The target is a glutathione S-transferase domain protein from Actinomycetes. The site considered here combines short helical stretches, parts of neighboring strands and the loops around them, and it presents a mix of charged and nonpolar side chains.

Target sequence: MTVDETLLHLCTPAERAAYELAGRIAPPSLDEVGFVHLSTPDQVALPAQRLFAGRTDLSLLVVDPAVLTDAGVEVRWEPGVPGDPESMRFPHAYGAVPAEAIRAVLPYPPGPDGFTAPQLP

The binder is an antibody Fv, and its starting sequences are: VH: QVQLVQSGAEVKKPGASVKVSCKASGYIFTNEYMNWVRQAPRQGLEWMGMIDPALGDTRYAQKFKDRVTMTRDTSTSTVYMELSSLRSEDTAVYYCARRDSKIRGGGFAYWGQGTLVTVSS VL: DIVMTQTPLSLSVTPGQPASISCRSSESLLLYGGYISLYWYLHKPGQPPQLLIYLASNRYSGVPDRFSGSGSGTDFTLKISRVEAEDVGVYYCMQKRDYPKTFGGGTKVEIK

Folding the sequences together gives this model.
Amino acid sequence: MTVDETLLHLCTPAERAAYELAGRIAPPSLDEVGFVHLSTPDQVALPAQRLFAGRTDLSLLVVDPAVLTDAGVEVRWEPGVPGDPESMRFPHAYGAVPAEAIRAVLPYPPGPDGFTAPQLP
Amino acid sequence: QVQLVQSGAEVKKPGASVKVSCKASGYIFTNEYMNWVRQAPRQGLEWMGMIDPALGDTRYAQKFKDRVTMTRDTSTSTVYMELSSLRSEDTAVYYCARRDSKIRGGGFAYWGQGTLVTVSS
Amino acid sequence: DIVMTQTPLSLSVTPGQPASISCRSSESLLLYGGYISLYWYLHKPGQPPQLLIYLASNRYSGVPDRFSGSGSGTDFTLKISRVEAEDVGVYYCMQKRDYPKTFGGGTKVEIK
Repeated sequence: MTVDETLLHLCTPAERAAYELAGRIAPPSLDEVGFVHLSTPDQVALPAQRLFAGRTDLSLLVVDPAVLTDAGVEVRWEPGVPGDPESMRFPHAYGAVPAEAIRAVLPYPPGPDGFTAPQLP
Repeated sequence: QVQLVQSGAEVKKPGASVKVSCKASGYIFTNEYMNWVRQAPRQGLEWMGMIDPALGDTRYAQKFKDRVTMTRDTSTSTVYMELSSLRSEDTAVYYCARRDSKIRGGGFAYWGQGTLVTVSS
Repeated sequence: DIVMTQTPLSLSVTPGQPASISCRSSESLLLYGGYISLYWYLHKPGQPPQLLIYLASNRYSGVPDRFSGSGSGTDFTLKISRVEAEDVGVYYCMQKRDYPKTFGGGTKVEIK
């Protein structure tokens, strides 16, 4: 498995609980901007540090892109924010991510100097 | 093509309830939130709330929370908005509206034709 | 609630001349990711509202290029470079940054 083919969704315990109850990943971004934020392992430390600096209780949901394709959820590789370089592209899932797409749930604590690339099994 | 077809005009007395329907076609009904927006005569547009048709979960503007109920029937791809304890200021055209899932951001691109509800004694 | 304030309340424009509509939000409309949650609609009598601009500056499909949106933070502008007869109606800004979703009070555009 290459780093570029692994898709991750970063979430808090409250978000994880909501997703488990709903049977799908449908965070506020889906209504706000029309997609679910995903990241590769190389990328995920950046949003973790931007949004959740100091949190020790985050989880990474490992998302199977084949299941997204089967569910008709398009993944577009787009700049994460308008000011980011055009070459810095994040995977955006244009639809709710079904629970069946979640292959694993991994803890994601920061290192001593903040979040770093996760160790994947 | 996406179509949203609403039920016909209604005349109600104060204190009654009205239930407006919005039948969706041309897309997977459960994939997109449905919003309700109204416009009273000589007034602006006002968002009332939305429903996730997959789960039936709702979010209402606080102003309407005690009087509005949104439901759906997945077998007929239809969303309903019921407003109770009607007052003369509830006279308005009521619209269902949905984002275009093909664009980032998802402003309301698809609208029903509107349902005039008149509340008069 | 985020209050959306539009100015002016109405415009009377000679055909072919520009028009400019201001929308101001009581709070920043910036989302995580840097997107600006601001939308413009045109509401013509007897029709549902039409989406013109999404995310502050992007024209929706089929919208003529004489329409442009700009702004950031709390101050936003819709410009029509050359007003045509078909542009008559009431223009609304809307935010989706926070619930409830809210619209501006509207700006009526007329041809004189």

Residues are numbered sequentially along each chain, not by an antibody scheme. Each step tests one mutation against the working design, the best variant so far. All structures and binding effects are model predictions, and experiments could show something different.

## Step 1: Light-chain Gly33Phe

With light-chain Gly33Phe, in CDR-L1, predicted binding goes down. Neither the starting design nor this variant can be placed reliably on the target, so no contacts explain the drop. The starting design remains the working design.

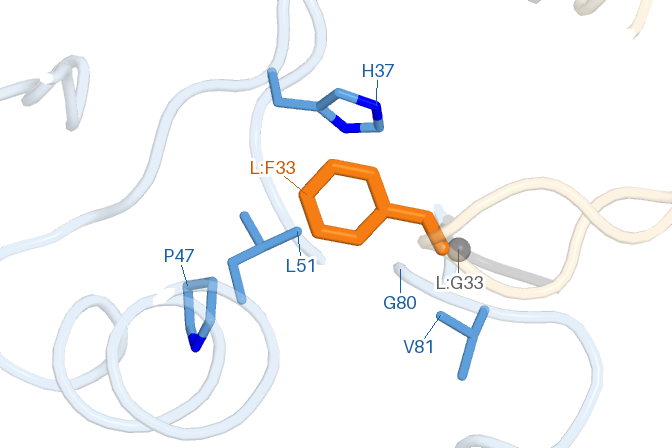
Light-chain Gly33Phe, with the old side chain in gray, the new one in orange, and target residues including His37, Leu51 and Val81 in blue. Each close-up shows one of several predicted models, with close polar atoms joined by dashes; the text goes by what most predictions agree on, which may be fewer bonds.

## Step 2: Heavy-chain Tyr33Asn

The heavy-chain Tyr33Asn mutant shows diminished binding in the model. A small amide replaces an aromatic ring in CDR-H1, but the complex is too uncertain to show what is lost. Tyrosine stays.

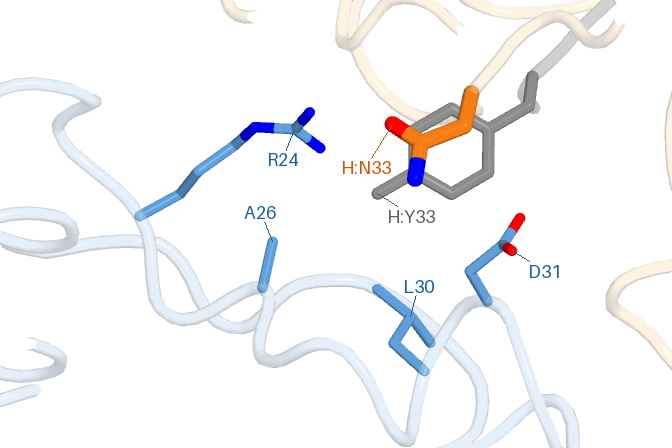
Heavy-chain Tyr33Asn with target Arg24, Ala26, Leu30 and Asp31.

## Step 3: Heavy-chain Gly105Phe

When heavy-chain Gly105Phe is present, the binder's hold is expected to loosen. Phenylalanine adds bulk to CDR-H3 and restricts its backbone, though without a dependable structure neither effect can be blamed. The mutation is dropped.

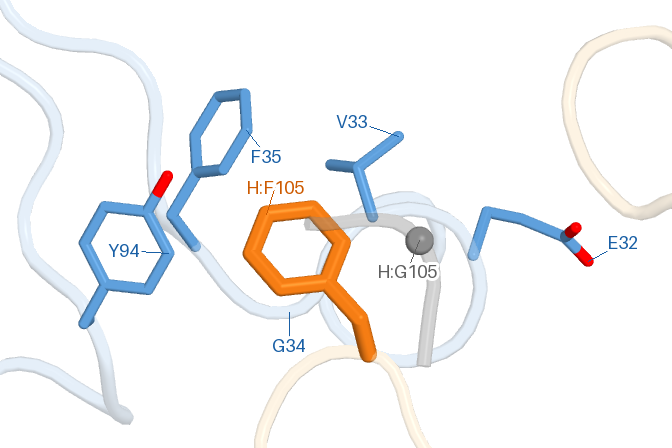
Heavy-chain Gly105Phe with target Glu32 through Phe35 and Tyr94.

## Step 4: Heavy-chain Tyr33Arg

Computed binding falls with heavy-chain Tyr33Arg. A long, positively charged side chain is evidently a poor substitute for the ring, although the binding geometry remains unresolved. The working design is unchanged.

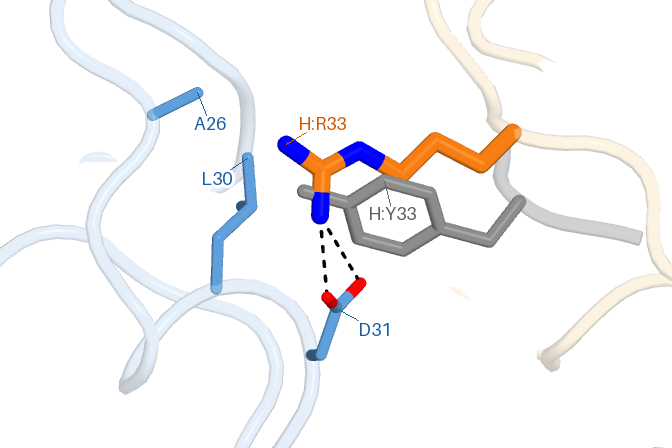
Heavy-chain Tyr33Arg beside target Ala26, Leu30 and Asp31.

## Step 5: Heavy-chain Leu55Gln

Heavy-chain Leu55Gln, in CDR-H2, leaves predicted binding roughly preserved. The leucine version has no trustworthy placement, whereas the glutamine can be seen resting against target Arg24. That contact brings no clear advantage, so leucine stays.

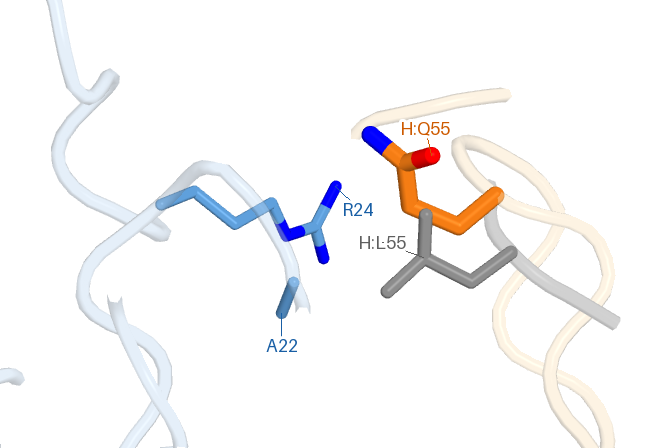
Heavy-chain Leu55Gln with target Ala22 and Arg24.

## Step 6: Heavy-chain Gly105Asp

With heavy-chain Gly105Asp in place, the modelled grip weakens. Aspartate trades glycine's flexibility for a negative charge, but neither version yields contacts firm enough to interpret. Glycine is retained.

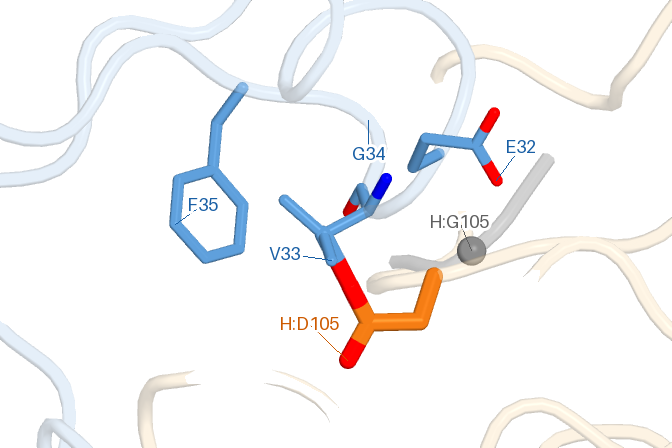
Heavy-chain Gly105Asp alongside target Glu32, Val33, Gly34 and Phe35.

## Step 7: Heavy-chain Leu55Trp

Binding is predicted to decline with heavy-chain Leu55Trp. Tryptophan offers more nonpolar surface, yet the antibody's position on the target stays uncertain, leaving the cause open. The mutation is set aside.

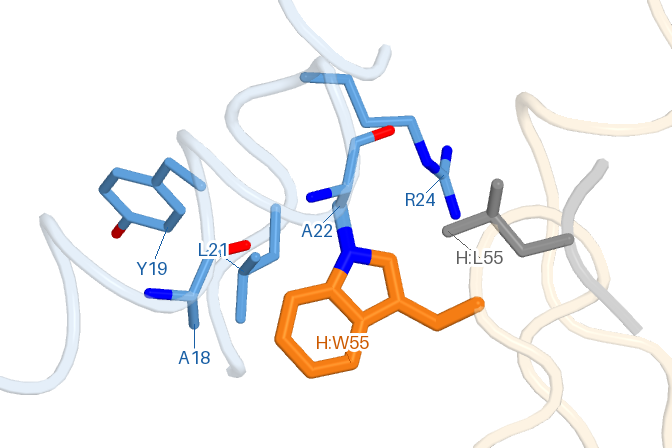
Heavy-chain Leu55Trp with target Tyr19, Leu21, Ala22 and Arg24.

## Step 8: Heavy-chain Ala54Phe

The heavy-chain Ala54Phe mutant has greatly enhanced predicted binding. With alanine there is no reliable arrangement of the complex. With phenylalanine there is one, and the new CDR-H2 ring lies against target Arg24.

Arginine's hydrocarbon stem and flat, charged tip both make good partners for an aromatic ring, so this contact plausibly anchors the loop in a way a methyl group cannot. The mutation joins the working design.

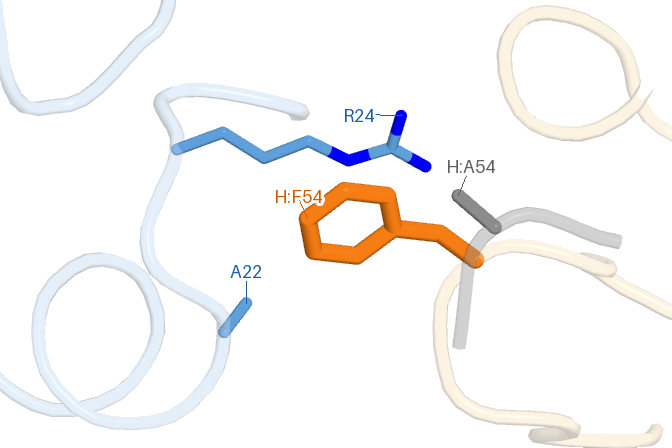
Heavy-chain Ala54Phe with target Ala22 and Arg24.

## Step 9: Light-chain Tyr99Lys

Given light-chain Tyr99Lys, the computed hold stays about the same. In CDR-L3, tyrosine's hydrogen bond to target Asp31 becomes a salt bridge from lysine. Charged groups are costly to pull out of water, which may cancel the added attraction. Tyrosine is kept.

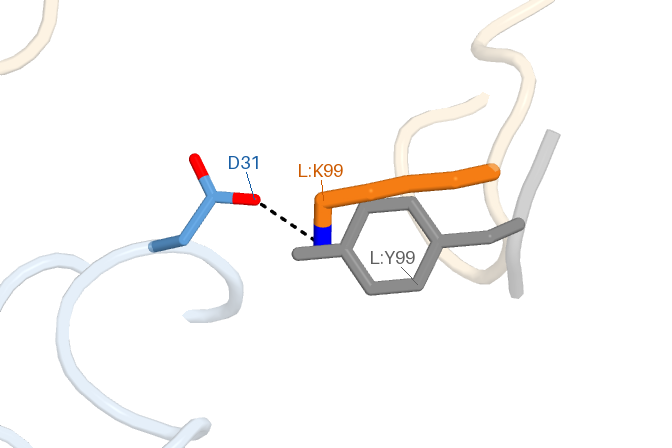
Light-chain Tyr99Lys with target Asp31.

## Step 10: Light-chain Gly34Gln

Predicted binding goes up with light-chain Gly34Gln. The CDR-L1 glycine only grazes target Pro82, while glutamine hydrogen-bonds to the backbone of target Gly80 and Val81 and leans on Val81. Its amide seems well suited to this loop's available backbone groups.

Nearby, light-chain Tyr32 leaves target Leu51 and settles against target Ser29 and Glu32, hydrogen-bonding to the latter. That shift may contribute too. The mutation is carried forward.

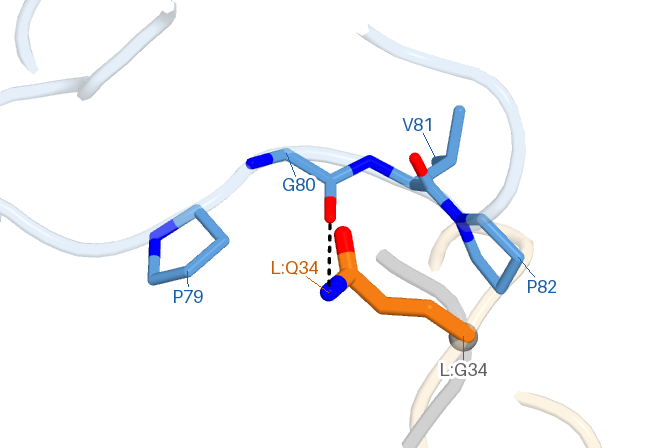
Light-chain Gly34Gln beside target Pro79, Gly80, Val81 and Pro82.

## Step 11: Heavy-chain Gly105Ser

Heavy-chain Gly105Ser sharply diminishes modelled binding. Glycine makes a backbone-to-backbone hydrogen bond with target Val33, and with serine the complex can no longer be positioned reliably. Since phenylalanine and aspartate also fare poorly, this close approach probably needs glycine's small size or backbone freedom. Glycine stays.

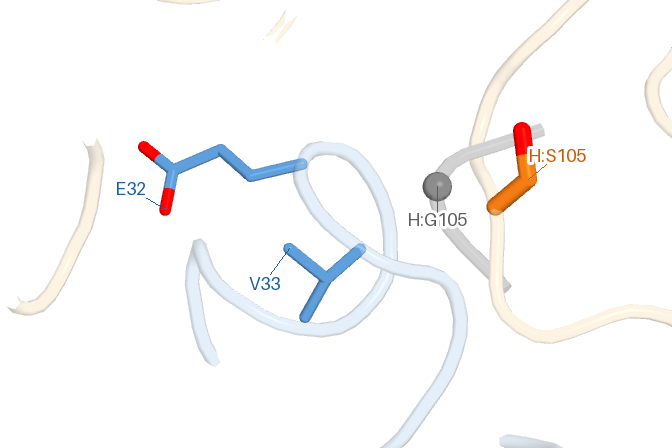
Heavy-chain Gly105Ser with target Glu32 and Val33.

## Step 12: Heavy-chain Tyr33Ala

Once heavy-chain Tyr33Ala is introduced, the hold is predicted to loosen greatly. Tyrosine sits against target Asp31, and trimming it to alanine leaves no dependable binding arrangement. Together with the asparagine and arginine results, this suggests that the broad, flat ring matters. The working design keeps it.

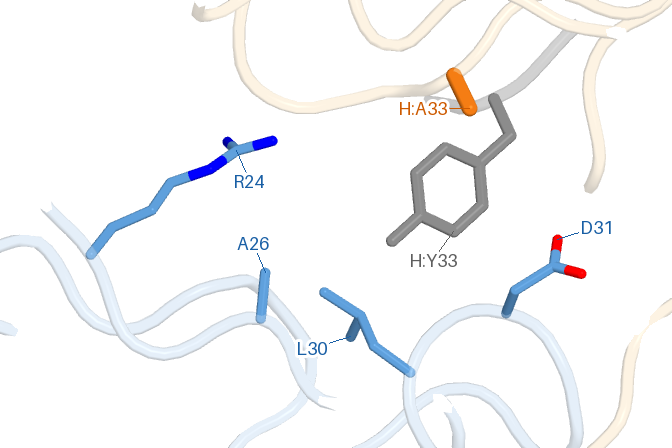
Heavy-chain Tyr33Ala with target Arg24, Ala26, Leu30 and Asp31.

## Step 13: Heavy-chain Leu55Asn

Computed binding rises with heavy-chain Leu55Asn. Leucine simply rests on target Ala22, whereas asparagine hydrogen-bonds to its backbone. Heavy-chain Phe54 also gains contact with target Gly23, and light-chain Gln34 with target Pro82.

The short amide may have just the reach this backbone calls for. The longer glutamine gives no gain in step 5, though that comparison uses an earlier working design. Asparagine is adopted.

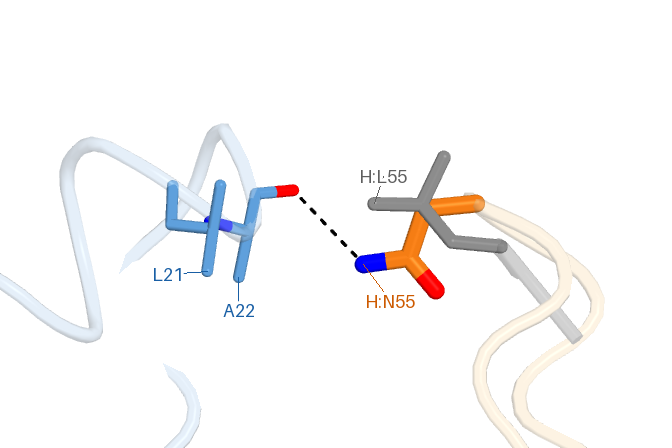
Heavy-chain Leu55Asn beside target Leu21 and Ala22.

## Step 14: Light-chain Lys96Ile

In the light-chain Lys96Ile mutant, predicted binding is essentially preserved. The CDR-L3 lysine hydrogen-bonds to the backbone of target Asp31, while isoleucine only brushes target Asp31 and Glu32.

Gains elsewhere may offset the loss: heavy-chain Arg104 meets target Tyr94, and heavy-chain Gly106 forms a backbone-to-backbone hydrogen bond with target Glu32. Lysine remains.

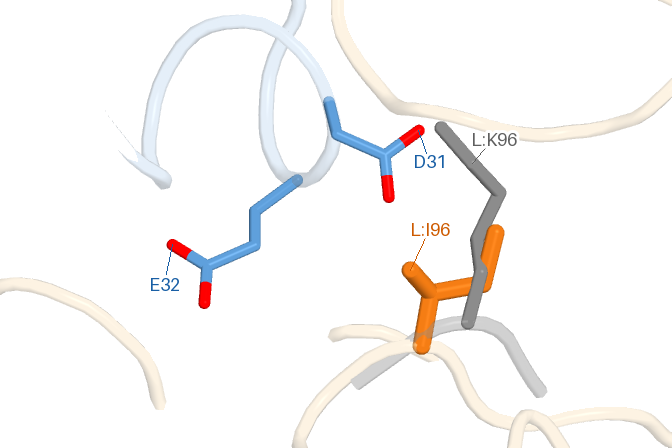
Light-chain Lys96Ile with target Asp31 and Glu32.

## Step 15: Heavy-chain Arg104Pro

With heavy-chain Arg104Pro present, the grip is expected to hold about steady. The CDR-H3 arginine lies against target Phe35 and forms a salt bridge with target Glu78. Proline makes only glancing contact with target Val33, Arg76 and Tyr94. The contacts do not explain why this costs so little. Arginine stays.

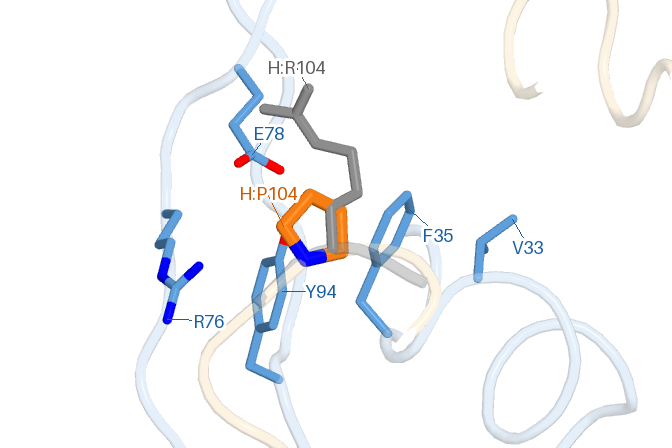
Heavy-chain Arg104Pro with target Val33, Phe35, Arg76, Glu78 and Tyr94.

## Step 16: Heavy-chain Phe54Gln

Predicted binding drops steeply with heavy-chain Phe54Gln. Phenylalanine covers target Gly23 and Arg24, but glutamine keeps only Arg24. Heavy-chain Asn55 also loses its hydrogen bond to target Ala22, and light-chain Tyr32 its packing against target Glu32. The ring appears to steady the interface beyond its own contacts, and it is retained.

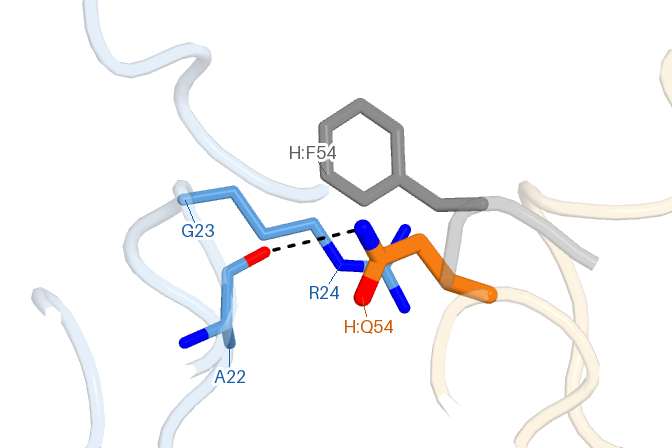
Heavy-chain Phe54Gln with target Ala22, Gly23 and Arg24.

## The resulting design

The best design in the series carries heavy-chain Ala54Phe, heavy-chain Leu55Asn and light-chain Gly34Gln. Its predicted binding is far better than that of the start, although confidence in the modelled interface is only moderate.

Its sequences are: VH: QVQLVQSGAEVKKPGASVKVSCKASGYIFTNEYMNWVRQAPRQGLEWMGMIDPFNGDTRYAQKFKDRVTMTRDTSTSTVYMELSSLRSEDTAVYYCARRDSKIRGGGFAYWGQGTLVTVSS VL: DIVMTQTPLSLSVTPGQPASISCRSSESLLLYGQYISLYWYLHKPGQPPQLLIYLASNRYSGVPDRFSGSGSGTDFTLKISRVEAEDVGVYYCMQKRDYPKTFGGGTKVEIK

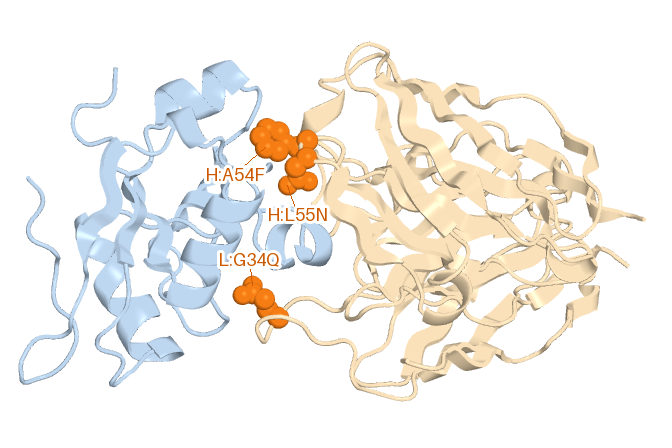
The whole final complex, with the target in pale blue, the binder in pale orange and the side chains that differ from the start as orange spheres.

## What this target wants

Above all, the predictions favor an aromatic ring at heavy-chain 54 against target Gly23 and Arg24, tyrosine at heavy-chain 33 against target Leu30 and Asp31, and glycine at heavy-chain 105 beside the backbone of target Val33. They also reward amides that reach loop backbone: asparagine at heavy-chain 55 for target Ala22, and glutamine at light-chain 34 for target Gly80.

Salt bridges from heavy-chain Asp52 to target Arg24 and from light-chain Lys101 to target Asp31 accompany these contacts, but their importance is untested. Adding a salt bridge at light-chain 99 or removing one at heavy-chain 104 makes little computed difference, as does isoleucine at light-chain 96.

The predictions argue against giving up the ring at heavy-chain 33 or 54, adding a side chain at heavy-chain 105, or placing a bulky aromatic at light-chain 33 or heavy-chain 55.